The binder, a nanobody, covers a patch of helices, loops and strands on an HTH MarR-type domain-containing protein from Bacillota. This surface combines a few nonpolar side chains with many charged ones, chiefly lysine, arginine and glutamate.

Target sequence: MAKKNAVSLISRIREEANHLLLSELHKRDVTGLAPSHGDLLWALYKFKRLTMKELAEAIYRTKPTVTVLVNKLVSLELIQKQRAAEDSRVTYITLTKKGEELQEVFQEVSDVLNEVVYGDLSSREQVQLEELLEKVLGRF

Starting nanobody: QLQLVESGGGLVQAGGSMRLSCAASGTIIHGAFGWHRQAPGKQRELVAKIADIQVLYDDSVKGRFTISRDNTKNTVYLQMNSLKVEDTAVYYCAAYPEDENIKLYWGQGTQVTVSS

Folding the sequences together gives this model.
Amino acid sequence: MAKKNAVSLISRIREEANHLLLSELHKRDVTGLAPSHGDLLWALYKFKRLTMKELAEAIYRTKPTVTVLVNKLVSLELIQKQRAAEDSRVTYITLTKKGEELQEVFQEVSDVLNEVVYGDLSSREQVQLEELLEKVLGRF
Amino acid sequence: QLQLVESGGGLVQAGGSMRLSCAASGTIIHGAFGWHRQAPGKQRELVAKIADIQVLYDDSVKGRFTISRDNTKNTVYLQMNSLKVEDTAVYYCAAYPEDENIKLYWGQGTQVTVSS
Repeated sequence: MAKKNAVSLISRIREEANHLLLSELHKRDVTGLAPSHGDLLWALYKFKRLTMKELAEAIYRTKPTVTVLVNKLVSLELIQKQRAAEDSRVTYITLTKKGEELQEVFQEVSDVLNEVVYGDLSSREQVQLEELLEKVLGRF
Repeated sequence: QLQLVESGGGLVQAGGSMRLSCAASGTIIHGAFGWHRQAPGKQRELVAKIADIQVLYDDSVKGRFTISRDNTKNTVYLQMNSLKVEDTAVYYCAAYPEDENIKLYWGQGTQVTVSS
């Protein structure tokens, strides 16, 4: 019989993951970032260049929120805005050299988080967990 | 240099399905790839992007379209289900080089027309 507490559990997991993320970054002398800044940087490490609209979709935030996050990261010189060479009406957000140099730090922190989240799950359970979460997310 | 060749476009009834393919040749085998579309009178817009195992979809196609990649064939696919008249556009395959200073590579485009 299900306890019907999945939303509460997801919220608690998110809070614990955020605390771990910030703690692991602090150990590596990276401070001053919110977890949402990490989400944005991670999207850029994977996709390399994204418009503001694409960033909002990638990190599941509104465009005004993404604007605030982008402005902070630009002020820290971790990301930059570039006009697309093929169409000057398009602006991409890309990493600076400083932002790229942090990728190894973020990879190490991501590996720690993934070990906590997945390390006690079988390969089958890992896939099932992600499939079920995506199924529930698709209801909204 | 990288070349992209789209195939699979054509005419389809609303509610139908279609699969687009983009065969890549050249030096880029591990980069990010995407599908964009340009409807008449509109700007070219992202439909879907894939980088490694991560995918990103425009909200208008979530749940209906699926981007995938076959690295052994150096081919990217776009499976389009539950097609709507609004999906009518020229669909372009794009490759995103890892070097940010290199321009995107674009295919020639394939027309998708969804009739009611």

Numbering runs sequentially along each chain and follows no antibody scheme. Nothing here rests on binding measurements: structures and outcomes alike are predictions.

## Round 1: position 104

The first substitution puts alanine in place of Leu104, a CDR3 residue lying against the target's Arg49 and Glu86. Predicted affinity rises, and the variant becomes the running best. Alanine only grazes those residues, so the gain may come from removing nonpolar bulk beside charged groups.

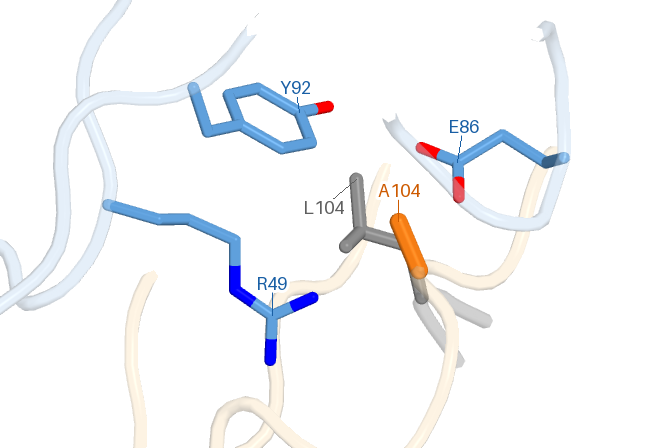
Alanine (orange) in place of Leu104 (gray), with target Arg49, Glu86 and Tyr92 in blue. Only one of the repeated predictions is pictured each time, with dashes for its possible hydrogen bonds; the description keeps to bonds found in a majority of the models.

## Round 2: position 56

Tyrosine goes in place of Leu56, which sits in CDR2 against target Phe47, Glu54, Glu57 and Ala58. The calculation strongly disfavors it, so leucine stays. No reliable binding geometry emerges, perhaps because the rigid ring does not fit this space.

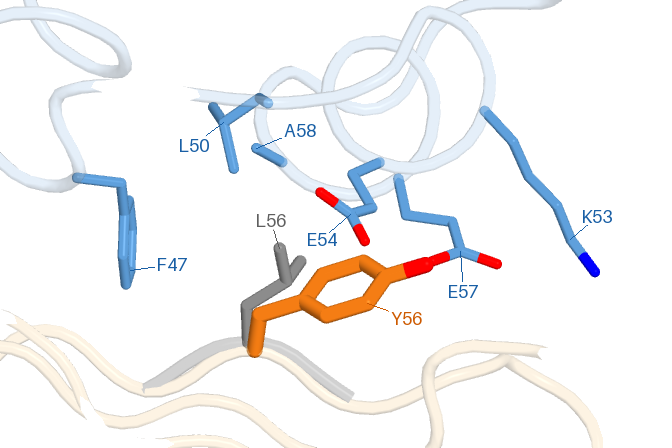
Tyrosine in place of Leu56, overlaid on the earlier pose near target Phe47, Glu54, Glu57 and Ala58.

## Round 3: position 50

Proline is tried in place of Ile50, a CDR2 residue that just brushes target Phe47. Predicted binding is greatly reduced, and isoleucine remains. The variant cannot be placed with confidence. Proline restricts the backbone and lacks an amide hydrogen, so it may distort this stretch of CDR2.

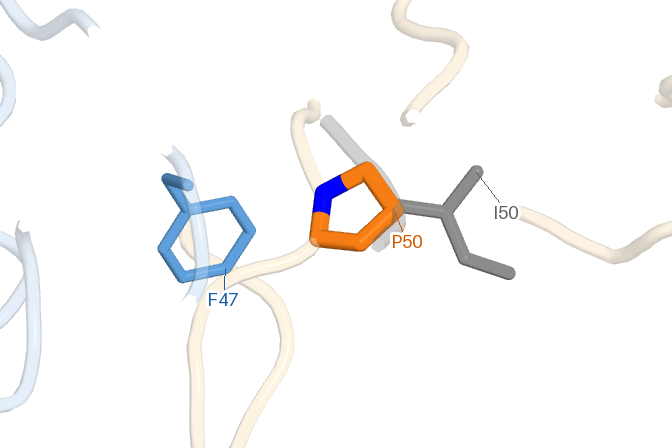
Proline in place of Ile50, overlaid on the earlier pose beside target Phe47.

## Round 4: position 100

Serine goes in place of the binder's Glu100, which touches target Thr94 from CDR3 and lies near the target's own Glu100. Predicted binding is essentially unchanged, and the running best stands. Serine keeps the Thr94 contact while removing a like-charge pairing, which suggests that this repulsion costs little.

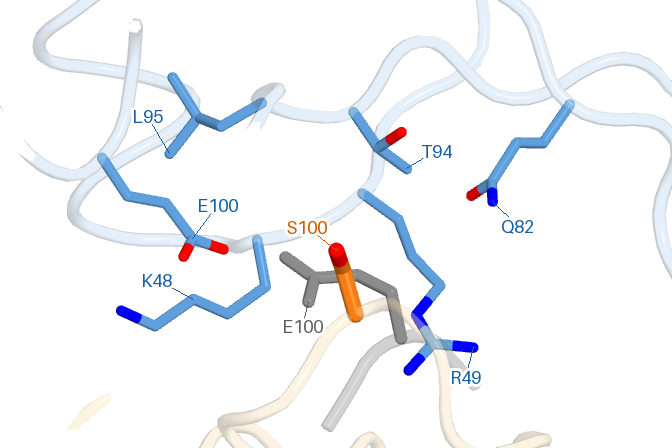
Serine in place of binder Glu100, with target residues including Thr94 and Glu100.

## Round 5: positions 101 and 102

CDR3 receives proline in place of Asn101 and glycine in place of Ile102. The asparagine hardly reaches target Gln82, while the isoleucine's backbone hydrogen-bonds to target Arg49. The pair is predicted to be helpful and is carried forward.

Pro101 rests on target Glu100, and Gly102 only skims target Arg49 and Thr94. Elsewhere, binder Ala32 meets target Phe47 and binder Ala51 meets target Lys46. Binder Lys49 gains a hydrogen bond to the Phe47 backbone, although its salt bridge to target Glu54 is among the contacts lost. A reshaped loop may reseat the binder, but neither substitution can be credited alone.

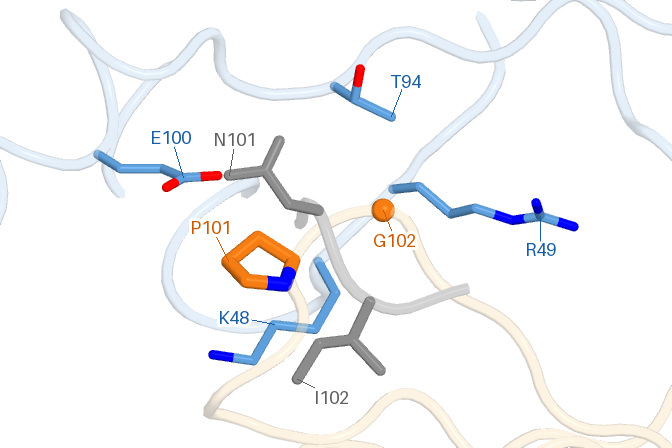
Proline in place of Asn101 and glycine in place of Ile102, with the old binder overlaid on the new pose near target Lys48, Arg49, Thr94 and Glu100.

## Round 6: positions 53 and 54

CDR2 takes glycine in place of Ile53, which has no lasting target contact, and leucine in place of Gln54, which lies against target Lys46 and Phe47. Predicted binding is improved, and both join the running best. Leu54 contacts Lys46, while Gly53 has no steady partner. Leucine may suit the lysine's hydrocarbon stem, or glycine may ease the turn.

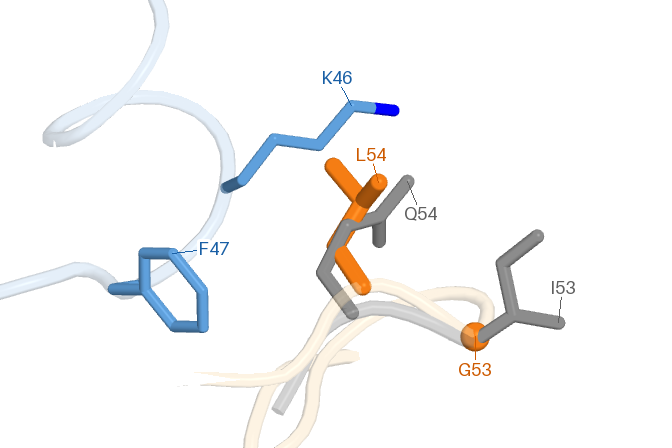
Glycine in place of Ile53 and leucine in place of Gln54, with target Lys46 and Phe47.

## Round 7: position 58

Asparagine goes in place of Asp58, a CDR2 residue that forms a salt bridge with target Lys53 but also sits near target Glu57. The substitution is predicted to be harmless, with no clear gain, and is not kept. Asparagine scarcely contacts either residue, so the lost attraction and lost repulsion may cancel.

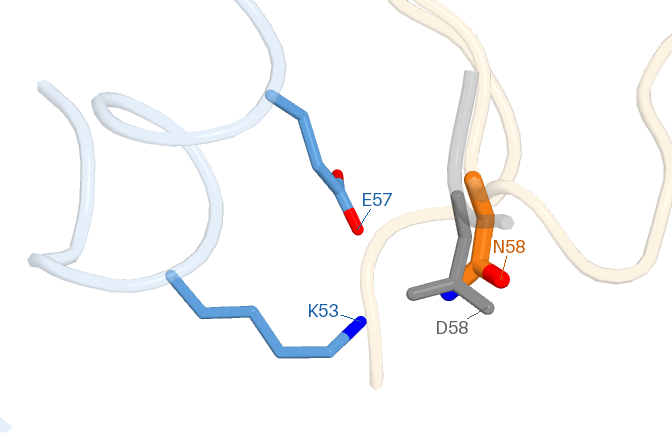
Asparagine in place of Asp58, with target Lys53 and Glu57.

## Round 8: positions 32 and 98

This round combines aspartate in place of Ala32, which touches target Phe47 from CDR1, with valine in place of Glu98, the CDR3 salt-bridge partner of target Lys48. Predicted affinity falls sharply, and both are dropped. No dependable pose is found. A charge against the aromatic ring, the loss of the Lys48 contact, or both could be responsible.

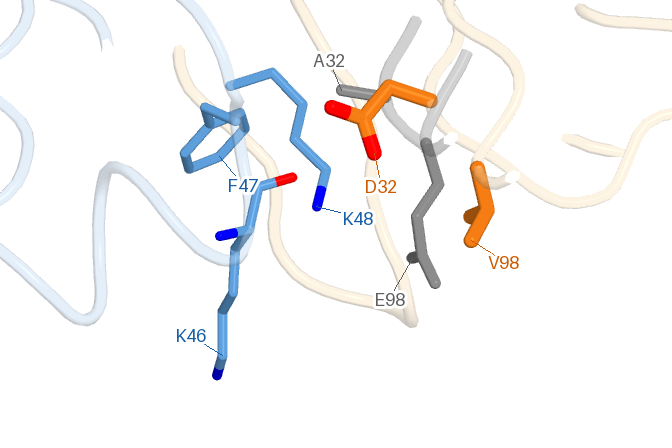
Aspartate in place of Ala32 and valine in place of Glu98, with target Lys46, Phe47 and Lys48.

## Round 9: positions 56 and 58

Methionine in place of Leu56 comes with tyrosine in place of Asp58. The leucine contacts target Phe47, Glu57 and Ala58, and the aspartate pairs with target Lys53. Together they are expected to hurt, so neither is kept. Methionine additionally reaches target Leu50 and Glu54, and tyrosine lies against Lys53 and hydrogen-bonds to it. These extra contacts may not repay the cost of a more flexible chain and a bulkier neighbor.

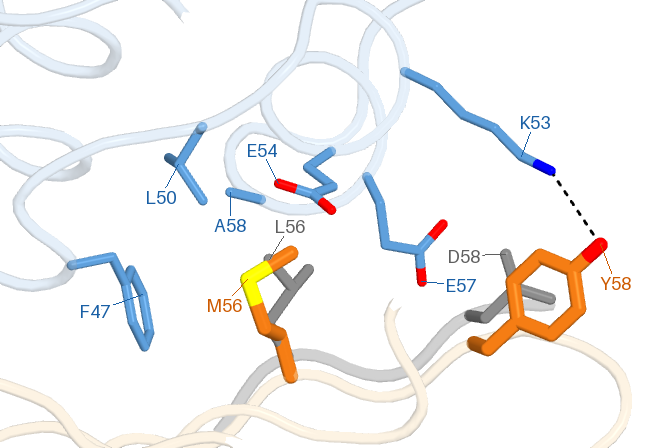
Methionine in place of Leu56 and tyrosine in place of Asp58, with target residues including Phe47, Lys53 and Glu57.

## Round 10: positions 55 and 102

Threonine goes in place of both Val55, which grazes target Phe47, and Gly102, which grazes target Arg49, Tyr92 and Thr94. Predicted binding is reduced, and the running best stands. Thr55 remains marginal, while Thr102 presses on Thr94 and binder Pro101 loses target Glu100. A side chain at 102 may displace the loop, though its effect is not isolated here.

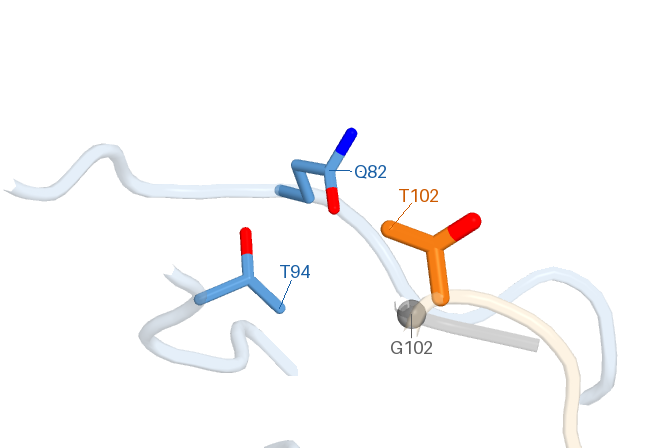
Threonine in place of Gly102, with target Gln82 and Thr94.

## Round 11: positions 51 and 57

CDR2 receives valine in place of Ala51, which nestles against target Lys46 and Phe47, and phenylalanine in place of Tyr57, which hardly meets target Glu57. The pair is predicted to be very harmful and is set aside. Both positions keep their contacts, but binder Ala32, Asp52 and Tyr96 lose theirs with target Phe47, Lys46 and Lys48, respectively. Valine may wedge the surfaces apart, although the missing tyrosine hydroxyl could also matter.

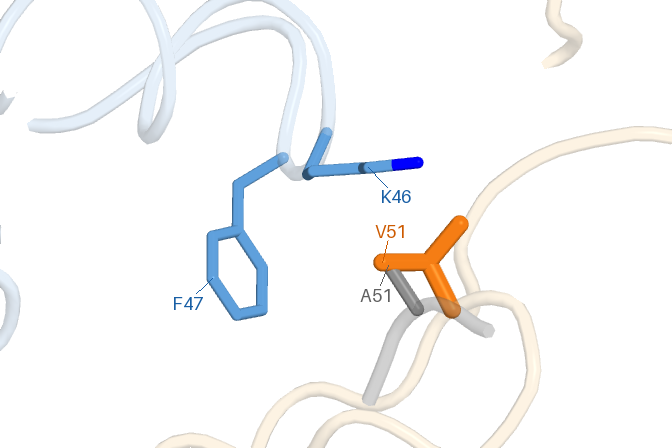
Valine in place of Ala51, with target Lys46 and Phe47.

## Round 12: positions 96 and 104

Aspartate in place of Tyr96 is paired with lysine in place of Ala104. In CDR3, the tyrosine lies along target Lys48 and Arg49, and the alanine just reaches Arg49. This variant is strongly disfavored by the calculation and is discarded. It has no trustworthy pose. Lost aromatic packing and a new positive charge near Arg49 are both plausible causes.

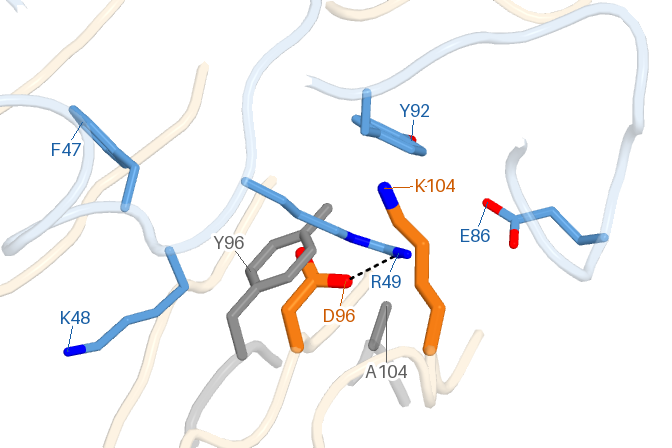
Aspartate in place of Tyr96 and lysine in place of Ala104, with target residues including Lys48, Arg49 and Glu86.

## Round 13: positions 56 and 102

Arginine goes in place of Leu56, which contacts target Phe47, Glu57 and Ala58, and isoleucine in place of Gly102, which skims target Arg49, Tyr92 and Thr94. Predicted affinity falls steeply, and neither is retained. The binder's placement becomes uncertain. Arginine may be too long and polar despite the nearby glutamates, and isoleucine may crowd a loop that now contains proline.

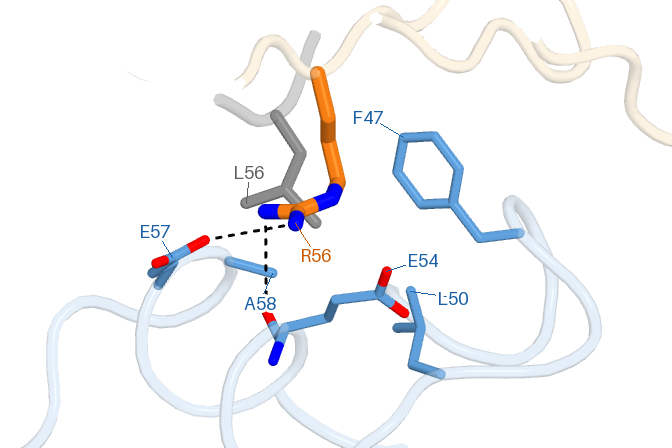
Arginine in place of Leu56, with target Phe47, Leu50, Glu54, Glu57 and Ala58.

## Round 14: position 102

The only substitution is aspartate in place of Gly102, at the fringe of target Arg49, Tyr92 and Thr94. It is expected to hurt badly, so glycine stays. Aspartate finds no steady partner, binder Glu98 loses its salt bridge to target Lys48, and binder Pro101 leaves target Glu100. Added bulk, charge or reduced backbone freedom probably unsettles CDR3.

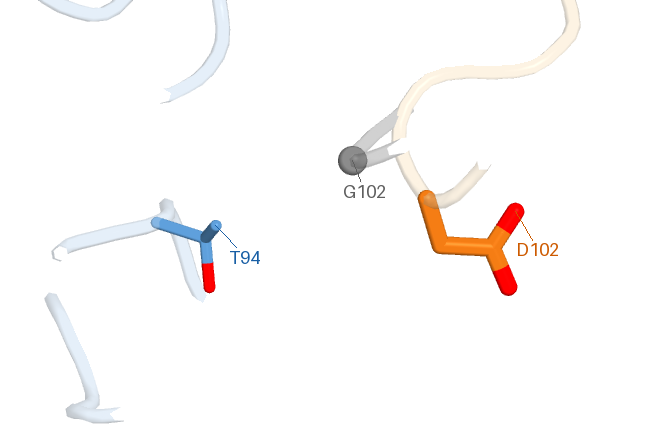
Aspartate in place of Gly102, with target Thr94.

## Round 15: position 98

Glutamine is tried in place of Glu98, which lies against target Lys48 and forms a salt bridge with it. Predicted affinity stays about level, and glutamate remains in the running best. Glutamine preserves the packing without the bridge, suggesting that the charge itself contributes little.

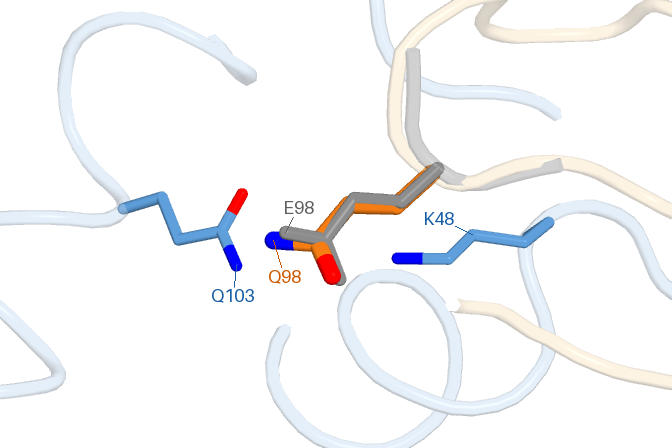
Glutamine in place of Glu98, with target Lys48 and Gln103.

## Round 16: position 30

Isoleucine goes in place of His30, a CDR1 residue with no persistent target contact. The calculation favors it, and it is carried forward. Isoleucine also lacks a steady partner, but binder Leu54 gains target Phe47, while binder Glu98 stops packing against target Lys48. The contacts do not clearly explain the gain, which may be indirect.

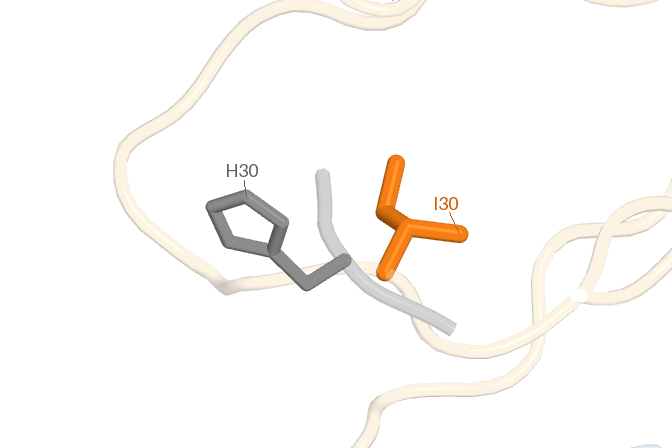
Isoleucine in place of His30, with no target residue near enough to show.

## Round 17: positions 51 and 102

Tyrosine in place of Ala51 comes with aspartate in place of Gly102. The alanine touches target Lys46 and Phe47, and the glycine's backbone now hydrogen-bonds to target Arg49. Predicted binding is severely reduced, and both are rejected. No convincing pose results. Aspartate alone is already strongly disfavored in round 14, so tyrosine's share is unknown, though crowding is plausible.

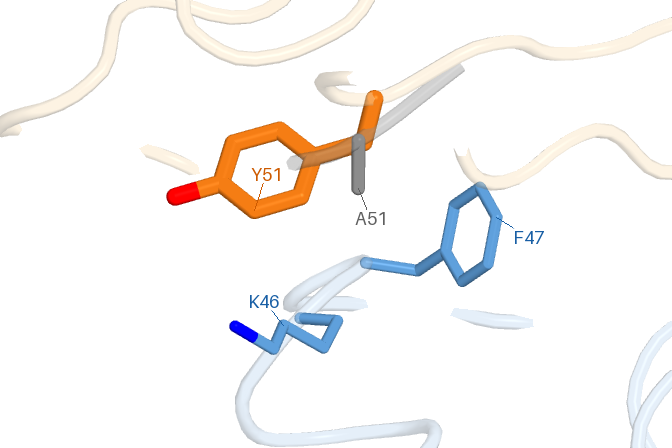
Tyrosine in place of Ala51, with target Lys46 and Phe47.

## The resulting design

The best design overall comes from round 16. It carries Ile30, Gly53, Leu54, Pro101, Gly102 and Ala104. Its predicted binding is greatly improved over the start, and its interface is modelled with confidence.

Final sequence: QLQLVESGGGLVQAGGSMRLSCAASGTIIIGAFGWHRQAPGKQRELVAKIADGLVLYDDSVKGRFTISRDNTKNTVYLQMNSLKVEDTAVYYCAAYPEDEPGKAYWGQGTQVTVSS

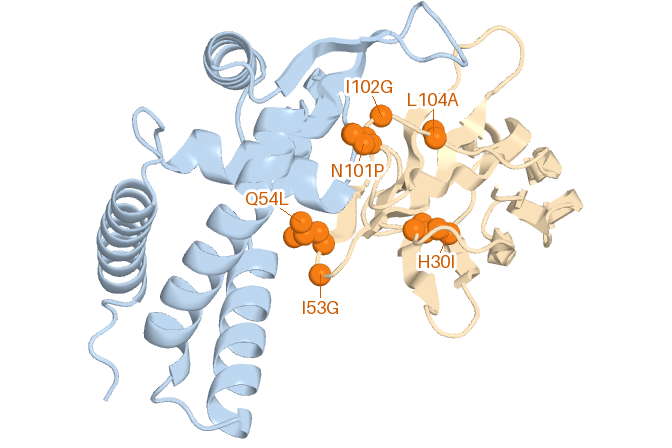
The final complex, with the target pale blue, the binder pale orange and the side chains that differ from the start as orange spheres.

## What the predictions favor

The modelled interface centers on target Lys46 through Arg49. Binder Ala32, Lys49, Ala51, Leu54 and Leu56 surround target Phe47, with binder Lys49 also hydrogen-bonding to the target backbone. The predictions favor leucine at 56 and, on evidence from paired substitutions only, small side chains at 32 and 51, leucine at 54 beside Gly53, and Tyr96 against target Lys48 and Arg49. They also favor Pro101 with Gly102, a small residue at 104, and isoleucine at 30.

Binder Asp52, Asp58 and Glu98 form salt bridges with target Lys46, Lys53 and Lys48, respectively, though a neutral amide does about as well at either 58 or 98. The clearest things to avoid are proline at 50, tyrosine at 56 and aspartate at 102. More tentatively, the predictions argue against added bulk or charge at 32, 51 and 56, where the binder closes around target Phe47.